Reading an antibody interface on a Sulfolobaceae ubiquitin

The surface covered by the binder is a patch of short helices and loops on ubiquitin from Sulfolobaceae. It mixes glutamates, a lysine and an arginine with exposed backbone, a tryptophan and leucines. The binder is an antibody Fv, with residues numbered sequentially along each chain. All structures and binding changes described here are computational predictions, not observations.

Target sequence: MVEVRFKGPLSQFFGASVSVQDCGEVSELLAKLDKGGTLTKEGKIRPGLLVLINGKDWRLHLGPVGLTDIVEVIPVNHGG

Starting design: VH: QVQLVQSGAEVKKPGASVKVSCETSGYTFTFFDISWVRQAPGHGLEWMGWIYPYNGDTNYAQKLQGRVTMTTDTSTSTAYMELRSLRSDDTAVYYCARSAPQTYLLRYWGQGTLVTVSS VL: DIQMTQSPSSVSASVGDRVTITCRASQGISDELAWFQHKPGKAPKLLIYAADHLLSGVPSRFSGSGSGTDFTLTISSLQPEDFATYYCQQSYSDSPTFGQGTRLEIK

The predicted pose of the binder on its target:
Amino acid sequence: MVEVRFKGPLSQFFGASVSVQDCGEVSELLAKLDKGGTLTKEGKIRPGLLVLINGKDWRLHLGPVGLTDIVEVIPVNHGG
Amino acid sequence: QVQLVQSGAEVKKPGASVKVSCETSGYTFTFFDISWVRQAPGHGLEWMGWIYPYNGDTNYAQKLQGRVTMTTDTSTSTAYMELRSLRSDDTAVYYCARSAPQTYLLRYWGQGTLVTVSS
Amino acid sequence: DIQMTQSPSSVSASVGDRVTITCRASQGISDELAWFQHKPGKAPKLLIYAADHLLSGVPSRFSGSGSGTDFTLTISSLQPEDFATYYCQQSYSDSPTFGQGTRLEIK
């Protein structure tokens, strides 16, 4: 099971943790879990989210999210 | 399993057009750019352009502007590259490649299609 | 467009040798540099991304380094299957250009 952990306000909206059997690229996974375009838009993870796979930036994880991986989705409260 | 399977080899005369297909499977077709890359004999890899199937946006290499058209058919998860007004120096192996998410890094590649342009 | 210049254009080497290939970008590209291996009749194969991250399944004898404009691919001990042409590619811009290639040949 891929575990997806939502932080901050996202945990209230999606729950603190969701387990998913289906694997794919992290953007595909988040699109399947999405409600009202909160996580993705047009197949892309929205700006203002920090997405980590096993504690590292999701962009460094090339290929499908594995069944033992942990995905964390963290809203960023301010811009750069 | 991400797969990109390209159409077979083509032989064309100068001035003709060629359209190469790239049938994809194992992922959400509309979420990732498809790039086309070619390699002429004795030359390196040359990026030709990309298409984003979600909305049909394209970006073509400046050298090929006006001669290349990239399209998709989302119902068959297939990308197409058409090159017009062929010249002998368009003889090459043509590859399609899928990007990694939200990058221009070419992660998954088709097997290549040889296009030969000769009189 | 960002020009990518590889050096050398070709290398003649023996099994067991250490080989270093360089790639220079015409402008800063941060760490958005990849290395590909390409053999005749096969699709290019991704080896290294983000300058120094080895793709899963690629042998540890391959390593990458660099940032900004200057990047290096190192093969620590050549194996027979490593004779190929190697390309760098920048993914910093929306026109992801390649270096001209480095042909690695058996001595």

Each mutant is compared with the reference, the best design so far, which at first is the starting design.

Problem: Heavy-chain Leu105, in CDR-H3, rests against target Leu62. What does Leu105→Trp do?

Solution: The edit is expected to enhance affinity, and the mutant becomes the reference. Trp105 lies against target Leu60, while heavy-chain Tyr54 gains contact with target Gly43 and heavy-chain Thr103 with target Arg59. The broad indole ring probably covers this leucine-rich area more fully.

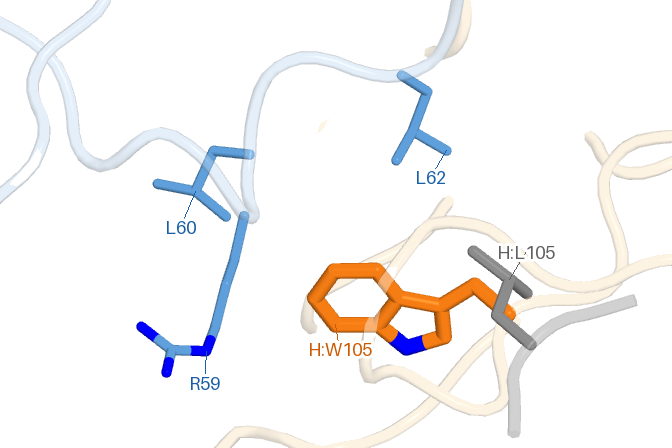
Heavy-chain Leu105→Trp is shown near Arg59, Leu60 and Leu62, with the old side chain gray, the new one orange and target residues blue. The close-ups each come from a single predicted structure, whose polar contacts are dashed; the text counts only contacts that most of the models share.

Problem: Heavy-chain Phe31, in CDR-H1, touches target Ser27, Glu28, Ala31 and Gly43, and Pro101, in CDR-H3, touches target Glu25 and Trp58. How does Phe31→Tyr/Pro101→Asn fare?

Solution: The pair is predicted to be tolerated, scoring about the same, and the reference stays. Asn101 keeps Trp58, leaves Glu25 and hydrogen-bonds to target Ser27 and the Gly43 backbone. Tyr31 loses Ser27, and heavy-chain Gln102 no longer rests on target Ile45. Gains and losses may cancel.

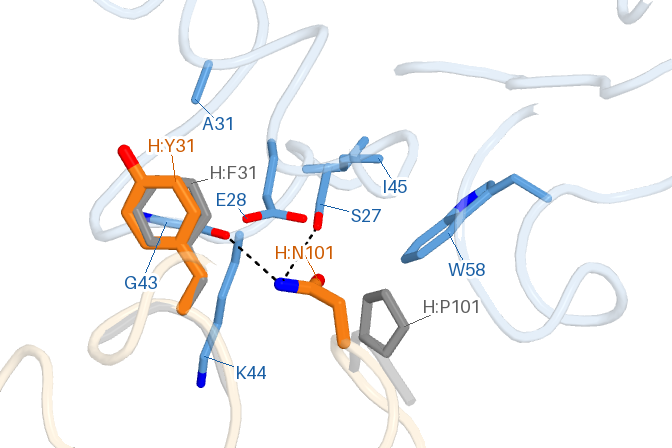
Heavy-chain Phe31→Tyr/Pro101→Asn is shown with target Ser27, Glu28, Gly43 and Trp58.

Problem: Heavy-chain Arg98, at the base of CDR-H3, forms a salt bridge with target Glu25. What follows from Arg98→Ile?

Solution: Affinity is expected to fall sharply, so the edit is dropped. The model cannot place the mutant reliably on the target. Isoleucine has neither the charge nor the reach to pair with Glu25, which is a likely cause.

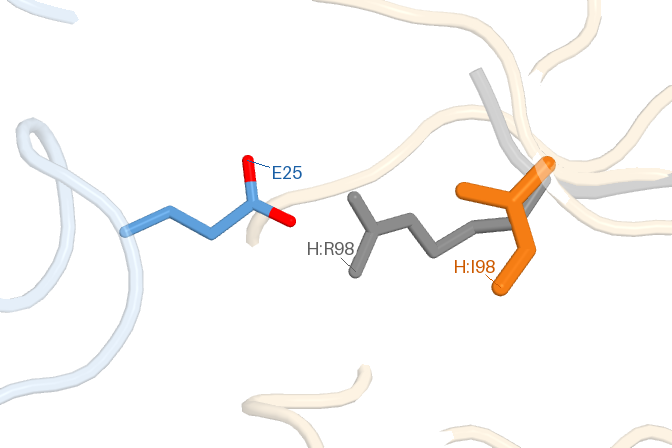
Heavy-chain Arg98→Ile, overlaid on the earlier design's pose, is shown with target Glu25.

Problem: Heavy-chain Asn55, in CDR-H2, only grazes target Glu42, while Pro101 sits against target Glu25 and Trp58. What is the effect of Asn55→Ser/Pro101→Asn?

Solution: This mutant is superior by the score, and both edits are carried forward. Ser55 has no lasting target contact. Asn101 touches Ser27 and Trp58 and hydrogen-bonds to the Gly43 backbone, while heavy-chain Gln102 again loses its packing against Ile45. An amide can donate hydrogen bonds where proline cannot, which may help, but neither edit is tested alone.

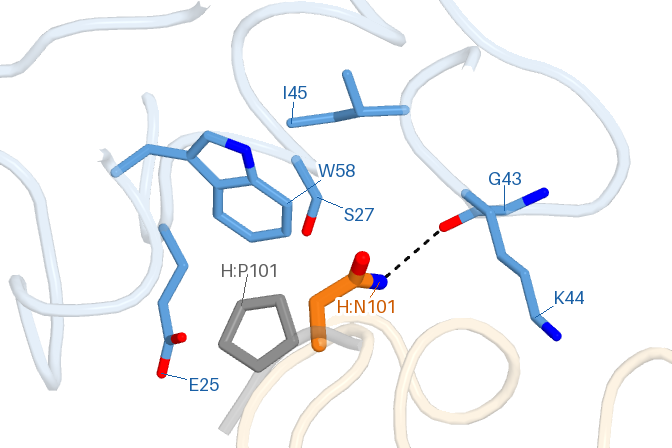
Heavy-chain Pro101→Asn is shown with target Glu25, Ser27, Gly43 and Trp58.

Problem: Heavy-chain Tyr108, at the end of CDR-H3, brushes target Glu25, Gly63 and Pro64. How does Tyr108→Phe compare?

Solution: It is inferior by the score and is not kept. Phe108 brushes only Glu25, although heavy-chain Asn101 gains a hydrogen bond to target Ser27. The hydroxyl may suit this partly exposed edge, but such faint contacts explain little.

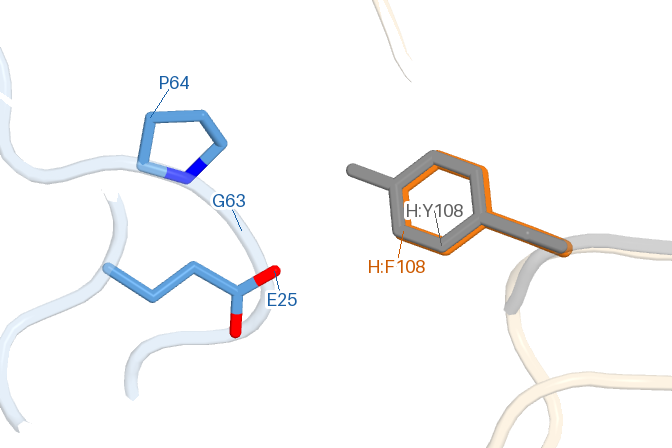
Heavy-chain Tyr108→Phe is shown with target Glu25, Gly63 and Pro64.

Problem: Heavy-chain Arg98 pairs with target Glu25, and Asn101 meets target Ser27, Trp58 and the Gly43 backbone. What happens with Arg98→Ser/Asn101→Arg?

Solution: The combination is predicted to be severely damaging and is discarded. No dependable bound arrangement emerges. As with isoleucine at 98, the salt bridge is probably lost, and an arginine at 101 does not make up for it. That bulky arginine could also do harm of its own.

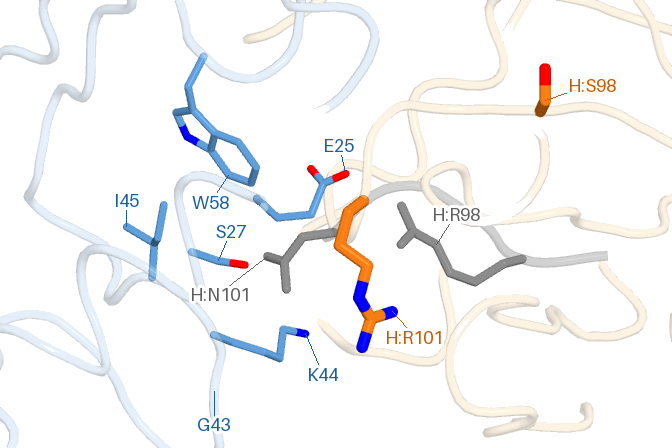
Heavy-chain Arg98→Ser/Asn101→Arg is shown with target Glu25, Ser27, Gly43 and Trp58.

Problem: Light-chain Tyr49, a framework residue, lies against target Leu60 and Leu62 and hydrogen-bonds to the Leu60 backbone. What does Tyr49→Gln do?

Solution: It is expected to reduce affinity greatly, and the reference keeps tyrosine. The mutant's position on the target becomes uncertain. Glutamine can form hydrogen bonds, but it lacks the flat ring that seems to suit the leucines.

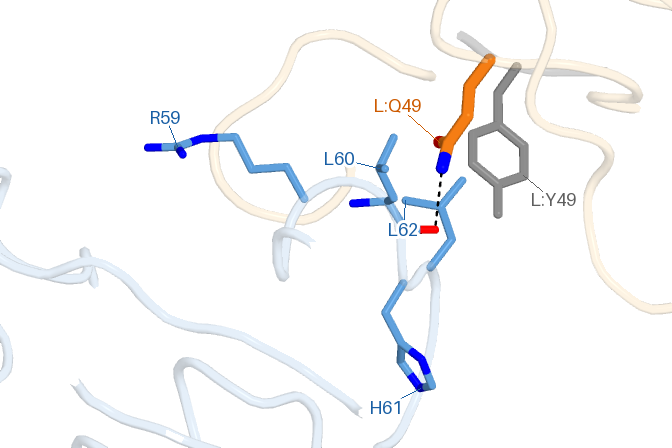
Light-chain Tyr49→Gln is shown with target Arg59, Leu60, His61 and Leu62.

Problem: Heavy-chain Tyr27, in CDR-H1, makes only glancing contact with target Glu28. What comes of Tyr27→Leu?

Solution: The edit is predicted to be advantageous and enters the reference. Leu27 has no persistent target contact, but the interface shifts. In the heavy chain, Phe31 leaves target Ser27 and Glu28 for Glu42, Ala100 reaches target Leu62, Asn101 reaches target Glu25, and Thr28 loses its backbone hydrogen bond to Glu28. The benefit is probably indirect, through the way the loops settle.

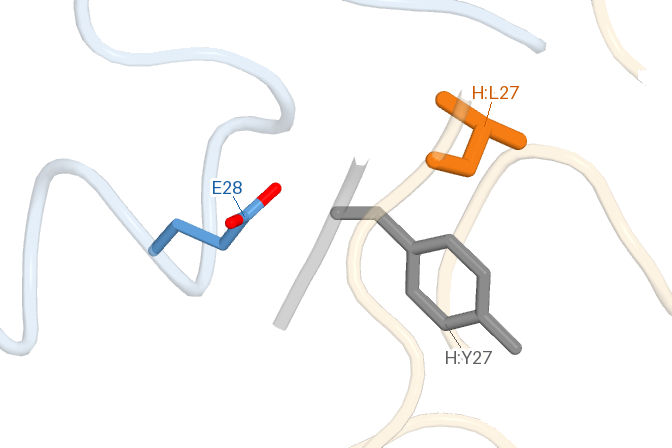
Heavy-chain Tyr27→Leu is shown with target Glu28.

Problem: Heavy-chain Phe32, in CDR-H1, sits against target Glu25 and Glu28. How does Phe32→Trp fare?

Solution: The mutant is far inferior by the score and is set aside. Trp32 keeps Glu25 but loses Glu28, and heavy-chain Phe31 moves from target Glu42 back to Glu28. The larger ring may fit poorly and displace its neighbour.

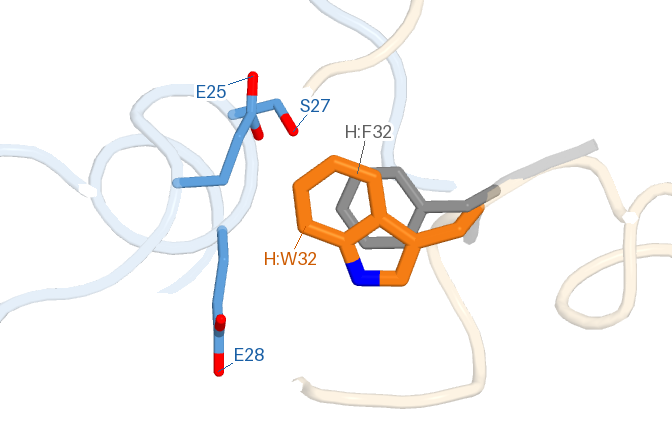
Heavy-chain Phe32→Trp is shown with target Glu25, Ser27 and Glu28.

Problem: In the reference that now carries heavy-chain Leu27, light-chain Tyr49 still meets target Leu60 and Leu62. What does Tyr49→Gln do in this setting?

Solution: Once more a large loss of affinity is predicted, and the edit is rejected. The model again finds no trustworthy placement, suggesting that the shifted heavy-chain contacts do not relieve the need for this ring.

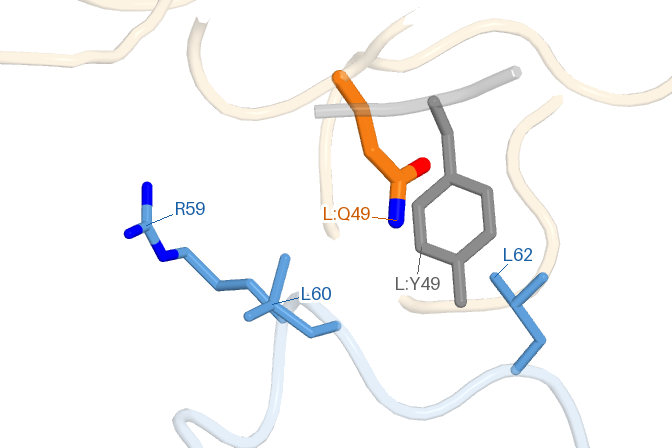
Light-chain Tyr49→Gln is shown with target Arg59, Leu60 and Leu62.

Problem: Light-chain Tyr49 offers both a ring to the target leucines and a hydrogen bond to the Leu60 backbone. What is the effect of Tyr49→Gly?

Solution: This edit is predicted to be highly damaging and is not adopted. The bound arrangement is left unresolved. Glycine removes the side chain entirely, so, taken with glutamine, the result suggests that neither a flexible polar group nor empty space can stand in for tyrosine.

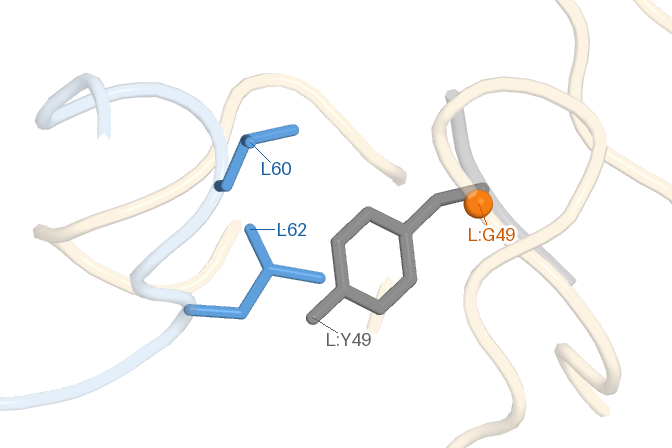
Light-chain Tyr49→Gly, overlaid on the earlier design's pose, is shown with target Leu60 and Leu62.

Problem: Heavy-chain Tyr54, in CDR-H2, leans on target Glu42. What follows from Tyr54→Asp?

Solution: Expected affinity drops steeply, and the reference stands. Asp54 puts a negative charge close to Glu42, probably trading packing for repulsion. Heavy-chain Thr103 also loses target Trp58. New contacts from heavy-chain Trp105 to target Leu60 and from heavy-chain Arg107 to the target Leu62 backbone do not compensate.

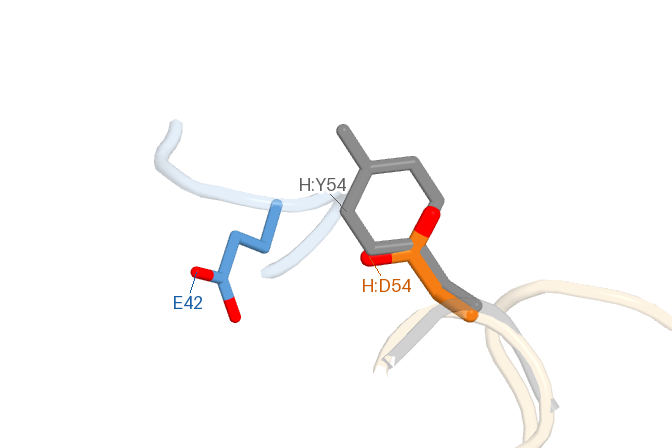
Heavy-chain Tyr54→Asp is shown with target Glu42.

Problem: Heavy-chain Phe32 touches target Glu25 and Glu28. Gln102, in CDR-H3, lies against target Lys44 and Trp58 and hydrogen-bonds to Ser27 and the Gly43 backbone. How does Phe32→Tyr/Gln102→Leu compare?

Solution: By the score it is much inferior, so neither edit is kept. The model gives no credible docking. Leucine cannot make the glutamine's hydrogen bonds, and tyrosine may crowd position 32 as tryptophan seems to, but the two effects cannot be separated.

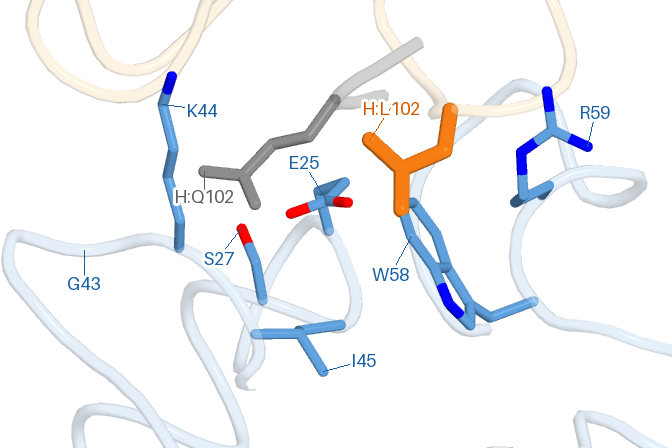
Heavy-chain Gln102→Leu, overlaid on the earlier design's pose, is shown with target Ser27, Gly43, Lys44 and Trp58.

Problem: Heavy-chain Asn101 now touches target Glu25 and Trp58 and hydrogen-bonds to the backbone of Arg59 and His61, while Trp105 covers target Arg59 and Leu62. What does Asn101→Glu/Trp105→Asp do?

Solution: The pair is expected to reduce affinity drastically and is dropped. No reliable complex is modelled. Glu101 would bring negative charge near Glu25, and Asp105 would replace a broad ring with a small charged group beside Leu62. Either could be responsible.

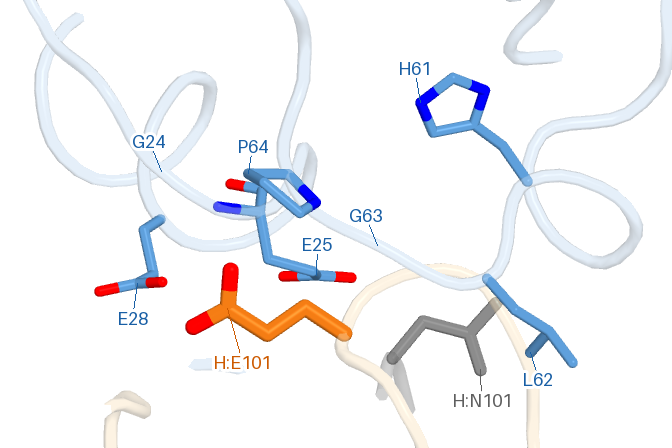
Heavy-chain Asn101→Glu, overlaid on the earlier design's pose, is shown with target Glu25, Glu28, His61 and Leu62.

Problem: Heavy-chain Thr28, in CDR-H1, touches and hydrogen-bonds to target Glu28, and Phe31 rests on target Glu42 and Gly43. What comes of Thr28→Tyr/Phe31→Lys?

Solution: The prediction is strongly damaging, and the reference is unchanged. Tyr28 touches Glu28 without the hydrogen bond, and Lys31 finds no stable partner despite the nearby glutamates. Heavy-chain Phe32 also loses Glu28. The loosened CDR-H1 contacts apparently outweigh a new salt bridge between heavy-chain Asp33 and target Lys44.

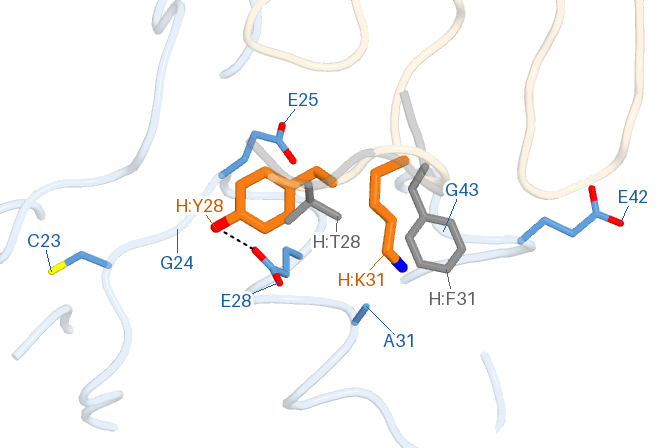
Heavy-chain Thr28→Tyr/Phe31→Lys is shown with target Glu25, Glu28, Glu42 and Gly43.

Problem: Heavy-chain Phe31 meets target Glu42 and Gly43, while Tyr52, in CDR-H2, lies along target Lys44 and hydrogen-bonds to the Glu42 backbone. How does Phe31→Pro/Tyr52→Val fare?

Solution: It is far inferior by the score and goes no further. Where it would sit on the target is unclear. Both rings facing this target loop disappear, along with the tyrosine hydroxyl, and proline may distort CDR-H1. The share of each edit is unknown.

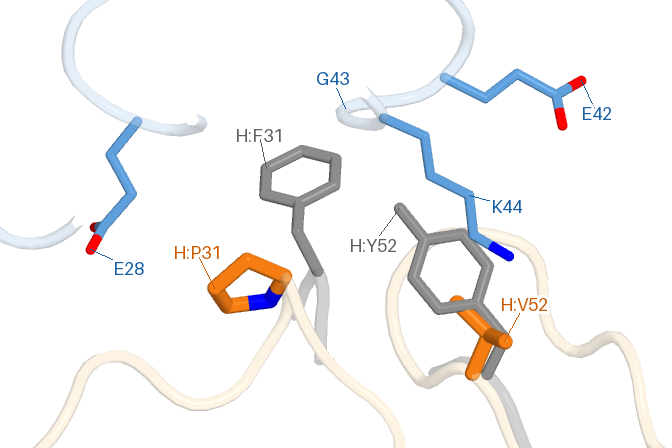
Heavy-chain Phe31→Pro/Tyr52→Val, overlaid on the earlier design's pose, is shown with target Glu42, Gly43 and Lys44.

Problem: In CDR-H3, heavy-chain Ala100 touches target Leu62, and Asn101 meets target Glu25, Trp58 and nearby backbone. What is the effect of Ala100→Phe/Asn101→Trp?

Solution: A major reduction in affinity is expected, so both edits are discarded. The model settles on no convincing placement. Two large rings probably overfill the space that small residues occupy, and the asparagine's amide is lost too.

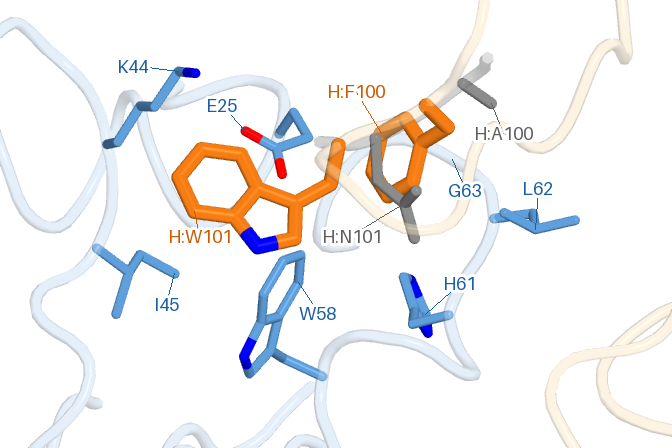
Heavy-chain Ala100→Phe/Asn101→Trp, overlaid on the earlier design's pose, is shown with target Glu25, Trp58, His61 and Leu62.

Problem: Light-chain Asp31, in CDR-L1, skims target Arg59. What does Asp31→His do?

Solution: The edit is predicted to be tolerated, with little change either way, and the reference stays. His31 makes no sustained target contact. The aspartate probably contributes little, since it is neighbouring light-chain Glu32 that forms a salt bridge with Arg59.

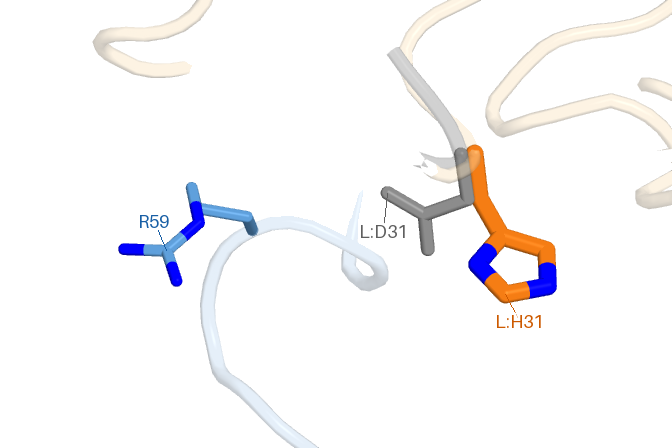
Light-chain Asp31→His is shown with target Arg59.

The best design overall carries heavy-chain Tyr27→Leu/Asn55→Ser/Pro101→Asn/Leu105→Trp and an unchanged light chain. It is far superior to the starting design by the score, and its interface is predicted with confidence.

Final design: VH: QVQLVQSGAEVKKPGASVKVSCETSGLTFTFFDISWVRQAPGHGLEWMGWIYPYSGDTNYAQKLQGRVTMTTDTSTSTAYMELRSLRSDDTAVYYCARSANQTYWLRYWGQGTLVTVSS VL: DIQMTQSPSSVSASVGDRVTITCRASQGISDELAWFQHKPGKAPKLLIYAADHLLSGVPSRFSGSGSGTDFTLTISSLQPEDFATYYCQQSYSDSPTFGQGTRLEIK

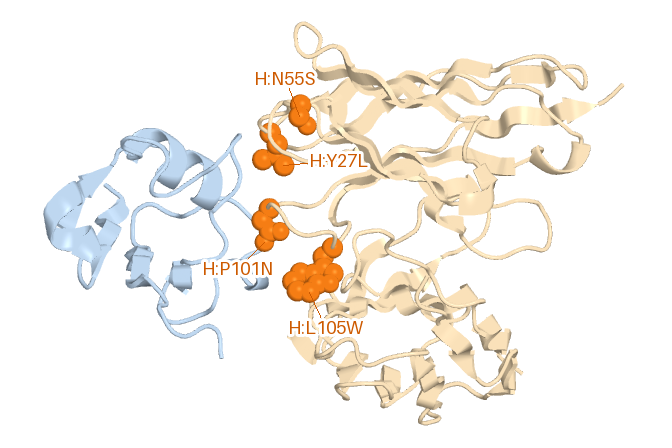
The final complex is shown with the target pale blue, the binder pale orange and the side chains that differ from the start as orange spheres.

Over target Arg59, Leu60 and Leu62, the predictions favor broad aromatic side chains: tryptophan at heavy-chain 105 and tyrosine at light-chain 49, which also bonds to the backbone. Around target Ser27 and Trp58, they favor a small residue at heavy-chain 100 and neutral amides at 101 and 102, though this evidence comes from paired edits.

Along target Glu42 to Lys44, the preferred designs keep rings at heavy-chain 31, 52 and 54. By target Glu25 and Glu28, they keep heavy-chain Thr28 for its hydrogen bond, Phe32 for its fit and Arg98 for its charge, although that salt bridge is not among the final design's main contacts. Away from the main contacts, heavy-chain Leu27 and Tyr108 are favored.

The predictions argue against acidic side chains facing the target's glutamates, extra bulk at heavy-chain 32 or the 100 and 101 pair, and removing the rings that cover the target's leucines and loops.